# Designing a nanobody against a GntR family regulator

The target is a GntR family transcriptional regulator from Clostridiaceae, possibly just one domain of it. The site combines a charged, polar helical surface with neighboring strands and loops.

Target sequence: MLDFSDLQMNDLSPIYTQIVRYVKIRILRKDVANGEELPSRRILSATLGVNPNTIQKAYRIMEEEGFIVTYLGSKSILQFDDPTVEMIREDLLRGELSAFISEVKKMGYDRDKTCTLIREFWEKY

Starting nanobody: QVQLQESGGGSVQPGGSLTLSCAASGYAVEDAPTGWFRQAPGKENEGVAAISAFRGITTYADSVKGRFTISRDNAKDTVYLRMNSLKPEDTAIYYCASLVYDDDYGDDFLYWGQGTQVTVSS

Predicted starting complex, target first:
Amino acid sequence: MLDFSDLQMNDLSPIYTQIVRYVKIRILRKDVANGEELPSRRILSATLGVNPNTIQKAYRIMEEEGFIVTYLGSKSILQFDDPTVEMIREDLLRGELSAFISEVKKMGYDRDKTCTLIREFWEKY
Amino acid sequence: QVQLQESGGGSVQPGGSLTLSCAASGYAVEDAPTGWFRQAPGKENEGVAAISAFRGITTYADSVKGRFTISRDNAKDTVYLRMNSLKPEDTAIYYCASLVYDDDYGDDFLYWGQGTQVTVSS
């Protein structure tokens, strides 16, 4: 069963998005396996101190995005292939990139200056 | 109110075909896994076929693989079991069941239909 014990939630985003992101990151890090079972909505609600309907919203999003599956007779399980992992990677990177571009535009940076900063900083981190 | 209604049962000769329907109401059928179960006289209830929520991943009992096909029509909120090459041992009452999230319960709850009889005899 997938363990959520190291999930540290904050007030900066909706709880259901933090749960979804946590599972996506676990998949990308390869520290969870295909076929690993997720807790029931009720169990995870009790573990995190979160309303079960919030857990349901997170689980439905993950089902619609195609990396968890709910089978009859089982709880929800992780089920993903290499194309799905790459889709998750691209979606998360798009989110980071979108946020970055939005902020640098607010600072008055144009495309060329932004690209120059990215090339410079790439070697530093 | 979640409800499931089977139809399409009947009598056929060995080698014949039938298609069962499971009409769902009170929820979108895409949002929940659905399965077909059967109970023959004097035997325990057994799973026959299932289809997962959203992705529609199908699974089958070994005894029906290659002969039965489960499918789902999301627009009609209906799940089907197409049964080909029927054998006398397929004679049973067939039930559909679906695992649907219940807001008041705070978790999934298993709902059953009333069943439809399939009889395969010469």
């Amino acid at each position: 069963m997938l363990d959520f014990s190291d999930l540290q939630m904050n007030d900066l985003s909706p709880i259901y998005t933090q749960i979804v992101r946590y599972v996506k990151i676990r998949i990308l890090r390869k520290d969870v396996a295909n076929g690993e079972e997720l807790p029931s909505r009720r169990i995870l609600s009790a573990t995190l101190g979160v309303n079960p309907n919030t857990i349901q919203k997170a689980y439905r999003i993950m089902e619609e995005e195609g990396f968890i599956v709910t089978y009859l007779g089982s709880k929800s399980i992780l089920q993903f292939d290499d194309p799905t992992v790459e889709m998750i990677r691209e979606d998360l990177l798009r989110g980071e990139l979108s946020a970055f571009i939005s902020e640098v535009k607010k600072m008055g940076y144009d495309r060329d200056k932004t690209c120059t900063l990215i090339r410079e900083f790439w070697e530093k981190y | 109110q979640v409800q499931l209604q089977e139809s399409g049962g009947g009598s056929v000769q060995p080698g014949g075909s039938l298609t069962l329907s499971c009409a769902a109401s009170g929820y979108a059928v895409e949002d929940a896994p659905t399965g077909w179960f059967r109970q023959a006289p004097g035997k325990e209830n057994e799973g026959v076929a299932a289809i997962s929520a959203f992705r529609g991943i199908t699974t089958y009992a070994d005894s029906v693989k290659g002969r039965f096909t489960i499918s789902r029509d999301n627009a009609k909120d209906t799940v089907y079991l197409r049964m080909n090459s029927l054998k006398p041992e397929d004679t049973a009452i067939y039930y559909c069941a679906s695992l649907v999230y219940d807001d008041d319960y705070g978790d999934d709850f298993l709902y059953w239909g009333q069943g439809t009889q399939v009889t395969v005899s010469s």

Every structure and binding effect here is a computational prediction, not a measurement. Numbering is sequential along each chain and follows no antibody scheme. Substitutions are always in the binder, and each variant is built on and compared with the best design so far.

## 1. L99->E

L99 in CDR3 only grazes target Y71, L72 and S74. With glutamate there, the binder ends up with better predicted binding, and the substitution is kept.

E99 lies against target L72, G73 and S74, hydrogen bonding to the G73 and S74 backbone and the S74 side chain. The carboxylate probably satisfies polar groups that leucine cannot.

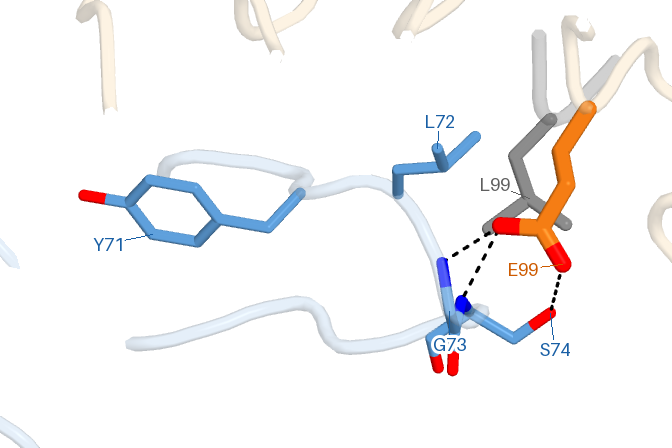
L99->E beside target Y71, L72, G73 and S74, with the old side chain gray, the new one orange and target residues blue. Here and below, any dashes link polar atoms that lie close in one sampled model; the text counts only contacts that most of the models share.

## 2. A53->Y/R55->V/Y101->K

In CDR2, A53 shares a backbone hydrogen bond with target T70, and R55 contacts target G66, V69 and Q79. Y101 in CDR3 meets target P52, N53 and Q56. This combination tends to worsen predicted binding severely and is dropped.

No reliable bound structure emerges, so contacts cannot explain the loss. Crowding at position 53, or lysine near target R41, might contribute.

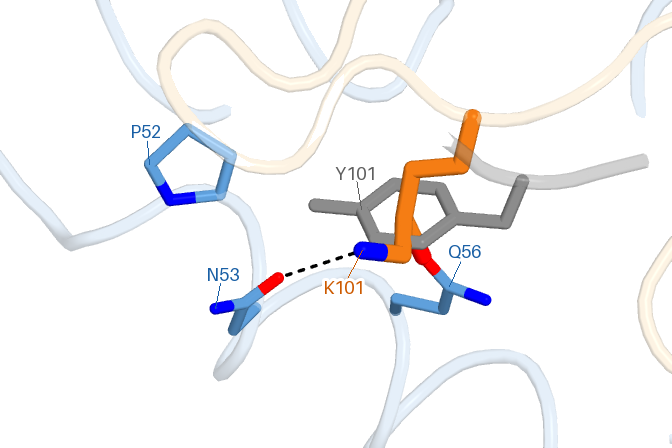
Y101->K with target P52, N53 and Q56.

## 3. F54->G/Y101->W/Y105->E

F54 in CDR2 rests on target R60 and E64, Y101 on target Q56, and Y105 in CDR3 on target R42. In this binder, the substitutions do not appreciably alter predicted binding and are not kept.

W101 spreads over target R41, P52 and Q56, while G54 and E105 make only glancing contact. Gains and losses may cancel.

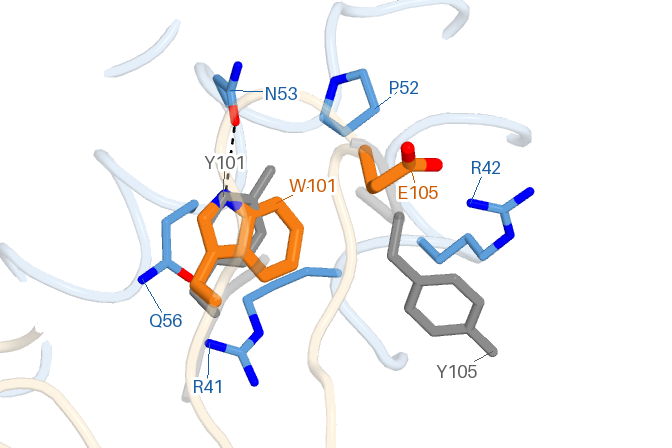
Y101->W/Y105->E with target R41, R42, P52, N53 and Q56.

## 4. R55->V/Y101->W/D103->E

R55 hydrogen bonds to the backbone of target G66 and Q79, Y101 to target P52 and N53, and D103 in CDR3 brushes target N53. The computed verdict is favorable, and all three carry forward.

W101 covers target R41, P52 and Q56 and bonds to N53. E103 lies against that same asparagine and bonds to it through its backbone, while V55 makes little contact. The broader indole ring plausibly helps, although no substitution is isolated.

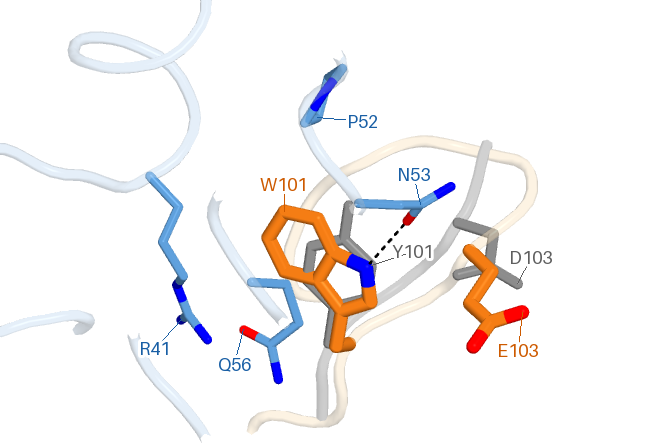
Y101->W/D103->E with target R41, P52, N53 and Q56.

## 5. S52->N/E99->D

S52 in CDR2 sits against target Y71, and E99 bonds to target G73 and S74. The binder ends up with far worse predicted binding, so neither substitution stays.

N52 only skims target V69 and T70, and D99 loses the bonds to target S74. Aspartate may be too short, asparagine too large, or both.

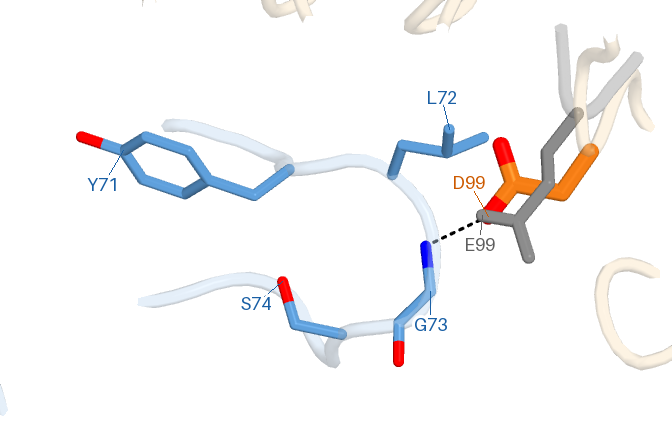
E99->D with target Y71, L72, G73 and S74.

## 6. F54->Y/I57->M

F54 lies across target R60, E63 and E64, and I57 in CDR2 across target V69 and Y71. This pair tends to leave predicted binding alone and is not adopted.

Both new residues retain those contacts, and Y54 adds a hydrogen bond to target R60. That bond may do little more than replace one with water.

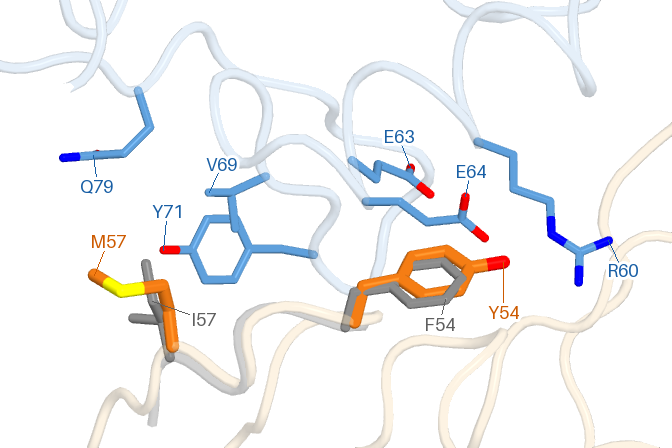
F54->Y/I57->M with target R60, E63, E64, V69 and Y71.

## 7. A53->Q/W101->L

A53 pairs with the backbone of target T70, while W101 covers target R41, P52 and Q56. Here the substitutions sharply reduce modelled binding and are discarded.

Q53 keeps the pairing and adds a bond to target E63, but L101 retains only target Q56, and binder E103 loses its bond to target N53. Losing the ring is a likely cost, though glutamine may also contribute.

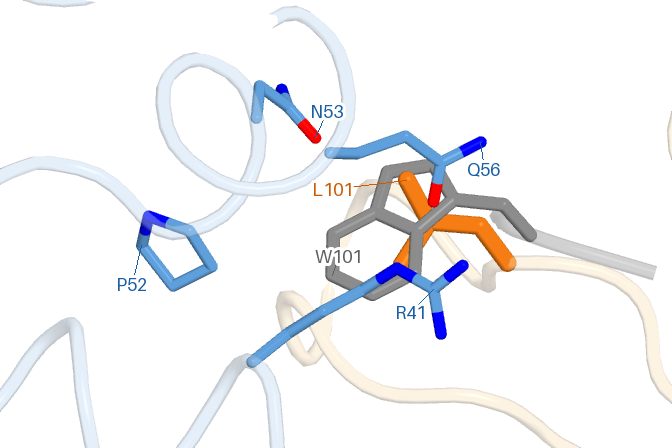
W101->L with target R41, P52, N53 and Q56.

## 8. F109->T

F109 in CDR3 has no consistent contact with the target. Looking at threonine here, the predicted verdict is neutral, and the design stays unchanged.

T109 does not engage the target either, which suggests that the interface does not need this ring.

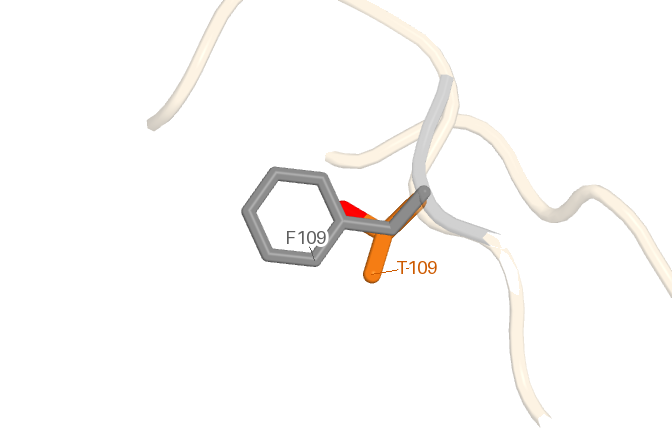
F109->T, with no target residue close enough to draw.

## 9. E30->R/F109->I

Neither E30 in CDR1 nor F109 holds a lasting target contact. With both replaced, the binder ends up with better predicted binding, and this becomes the best design so far.

R30 and I109 also lack steady contacts, so the interface does not explain the gain. An effect on loop shape or overall charge is possible, but neither substitution can take the credit alone.

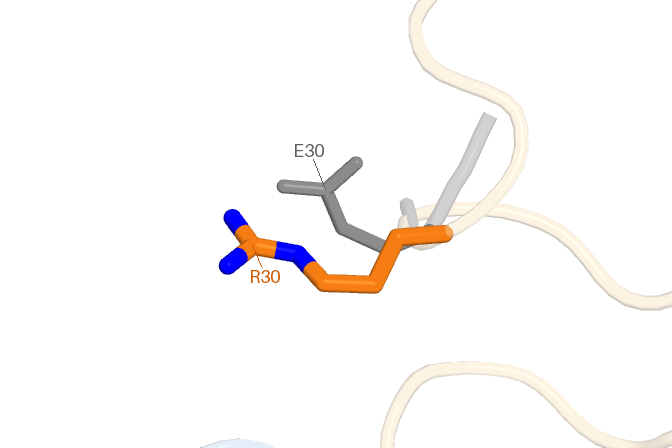
E30->R, with no target residue close enough to draw.

## 10. T34->V/S52->R

T34 in CDR1 lightly touches target L72, and S52 sits against target Y71. This pair is expected to worsen binding greatly and is rejected.

The binder cannot be placed with confidence. Arginine may simply not fit where serine does, though an effect of valine cannot be excluded.

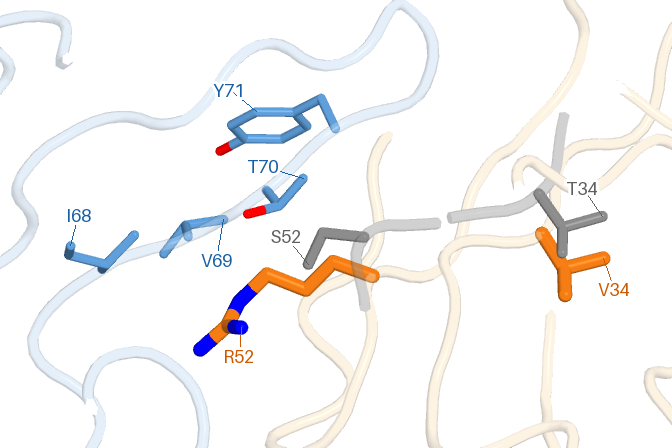
T34->V/S52->R with target I68, V69, T70 and Y71.

## 11. F54->N/D108->K

F54 covers target R60, E63 and E64. D108 in CDR3 forms a salt bridge with target R41 and a hydrogen bond with target S74. The substitutions reduce predicted binding and are not retained.

N54 bonds to target E63 but leaves R60. K108 reaches the backbone of target S74, while binder E99 loses its bond there. The charge reversal removes the salt bridge, which probably accounts for part of the loss.

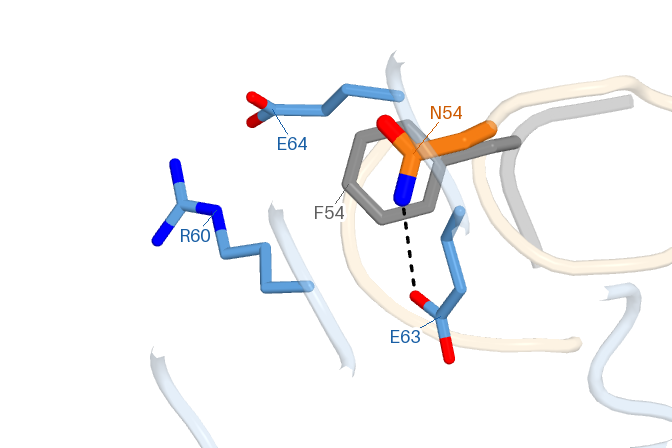
F54->N with target R60, E63 and E64.

## 12. G35->N/S52->Y

G35 in CDR1 is at the fringe of target L72, and S52 meets target Y71. The computed verdict is strongly unfavorable, and the variant is set aside.

There is no dependable complex to inspect. Both substitutions add bulk, which could obstruct the target strand or disturb the nanobody's own packing.

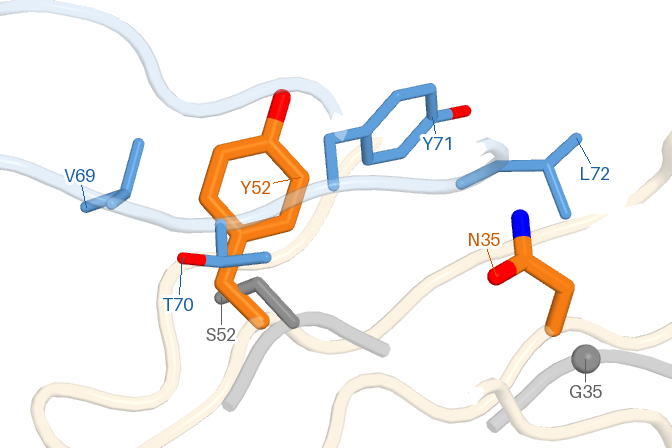
G35->N/S52->Y with target V69, T70, Y71 and L72.

## 13. A53->L/Y105->M/D107->Y

A53 pairs with target T70. In CDR3, the Y105 backbone bonds to target R42, and D107 forms a salt bridge with it. The binder ends up with weaker predicted binding, so nothing carries forward.

L53 touches target E63 and T70 without the backbone bond. M105 disengages, and Y107 touches target R42 but cannot pair with its charge. Nonpolar contact seems a poor exchange for these polar bonds.

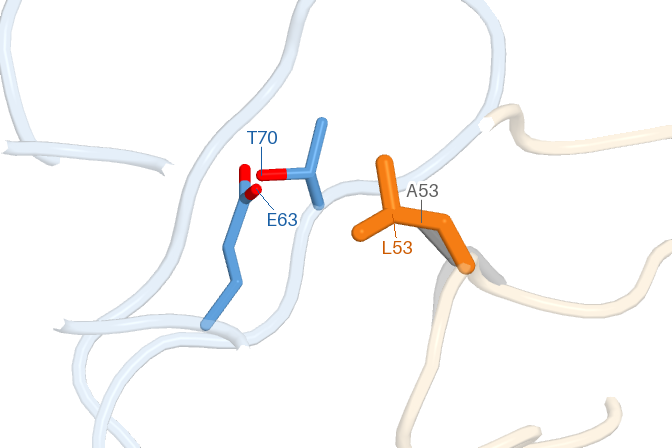
A53->L with target E63 and T70.

## 14. W101->Y/D108->E

Consider conservative changes to W101, which covers target R41, P52 and Q56, and D108, which bonds to target R41 and S74. Together they tend to worsen predicted binding and are dropped.

Y101 bonds to target P52 and N53, and E108 keeps the salt bridge. However, E108 misses target S74, and binder E103 loses its bond to target N53. Exact shape and reach may matter as much as chemical class.

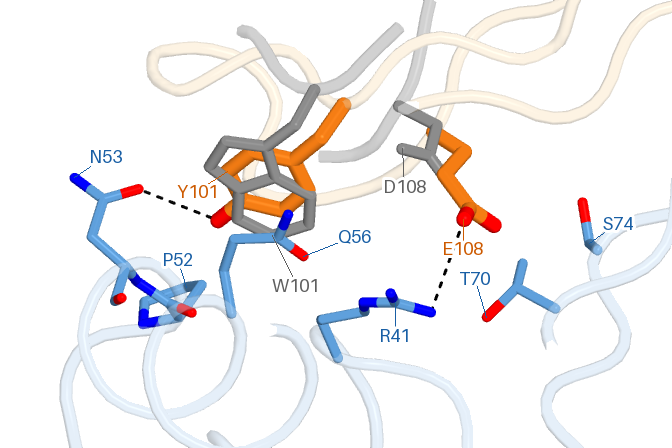
W101->Y/D108->E with target R41, P52, N53, Q56 and S74.

## 15. S52->Q/W101->L

S52 contacts target Y71, and W101 spans target R41, P52 and Q56. In this binder, the pair greatly reduces predicted binding and is not kept.

No trustworthy binding arrangement results. Added bulk at 52 and lost aromatic surface at 101 could each be responsible.

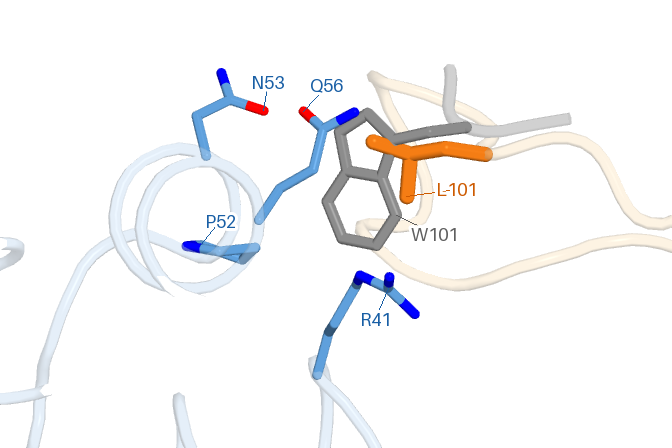
W101->L with target R41, P52, N53 and Q56.

## 16. F54->G/E99->L/E103->D

F54 lies on target R60, E63 and E64, E99 bonds to the backbone of target G73 and S74, and E103 meets target N53. The predicted verdict is heavily unfavorable, so the best design so far stands.

D103 preserves its contacts, but G54 hardly reaches the helix and L99 makes no hydrogen bonds to the target. Given variant 1, losing E99 probably explains some of the drop.

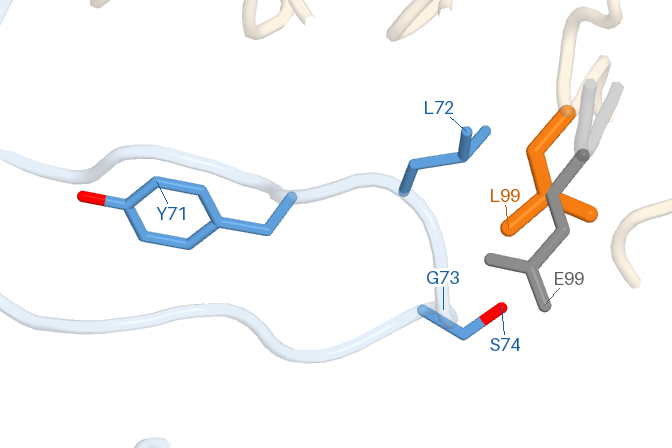
E99->L with target Y71, L72, G73 and S74.

## 17. S52->T/S98->N/W101->Y

S52 touches target Y71, S98 in CDR3 grazes target L72, and W101 covers target R41, P52 and Q56. Modelled binding ends up much worse, and the variant is discarded.

T52 contacts target V69, T70 and Y71, but binder A53 loses its backbone pairing and binder I57 leaves target Y71. N98 remains peripheral, and Y101 behaves as in variant 14. Even an extra methyl at 52 may displace CDR2, though its effect is not isolated.

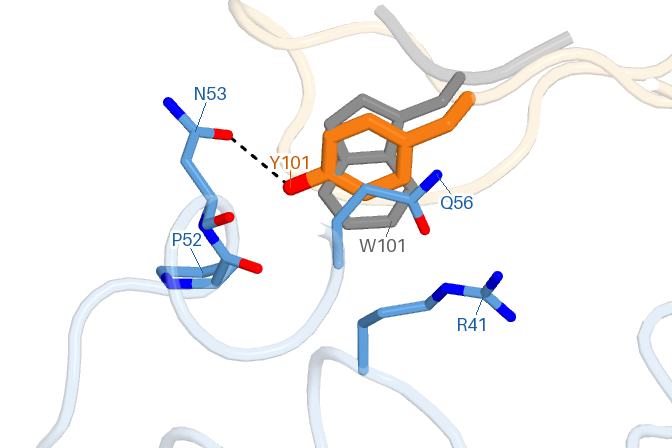
W101->Y with target R41, P52, N53 and Q56.

## 18. G106->L

Consider G106 in CDR3, which just brushes target R42, P52 and N53. Leucine tends to leave predicted binding unchanged and is not adopted.

L106 rests against target P52. There appears to be room for a side chain, but little benefit from this one.

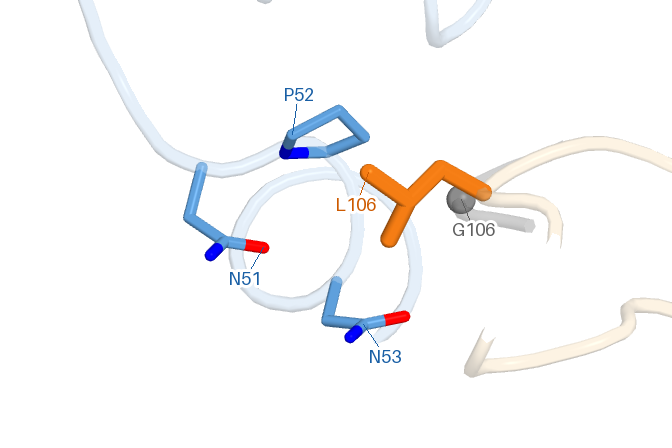
G106->L with target N51, P52 and N53.

## The best design and what the target wants

Variant 9 is the overall best, carrying E30->R/R55->V/L99->E/Y101->W/D103->E/F109->I. It is predicted to bind far better than the starting nanobody, with moderate confidence in the modelled interface.

Final sequence: QVQLQESGGGSVQPGGSLTLSCAASGYAVRDAPTGWFRQAPGKENEGVAAISAFVGITTYADSVKGRFTISRDNAKDTVYLRMNSLKPEDTAIYYCASEVWDEDYGDDILYWGQGTQVTVSS

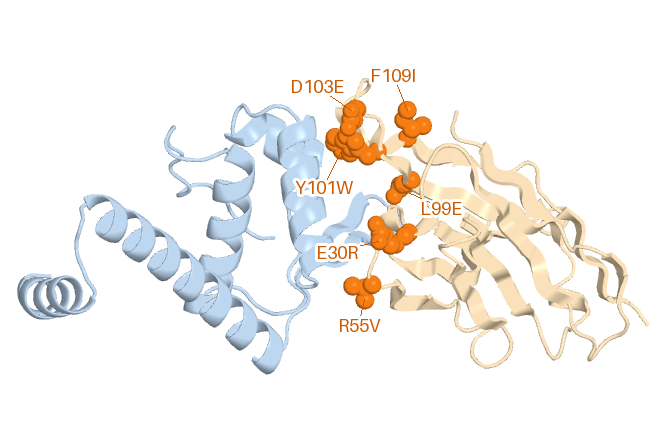
The whole final complex, with the target pale blue, the binder pale orange and side chains that differ from the start as orange spheres.

In CDR3, the predictions favor glutamate at binder position 99 to bond with the backbone of target G73 and S74, the only gain traced to a single substitution. Combined variants support tryptophan at 101 over target R41, P52 and Q56, with binder E103 beside target N53. They also support aspartates at 107 and 108, facing target R42 and R41 respectively.

Along the target strand, the predictions favor small binder residues, serine at 52 and alanine at 53, with backbone pairing to target T70. Nonpolar binder residues P33, F37, V55 and I57 cover target V69, Y71 and L72. Phenylalanine or tyrosine at 54 suits the target helix around R60, although variant 3 leaves its necessity uncertain. Binder R30 and I109 are favored together, for reasons the contacts do not reveal.

The predictions argue against enlarging 52 or 53, shortening E99 or making it nonpolar, replacing W101, and removing the acids at 107 and 108. Most of those warnings come from combined substitutions, so they are firmest where the pattern repeats, at binder positions 52 and 101.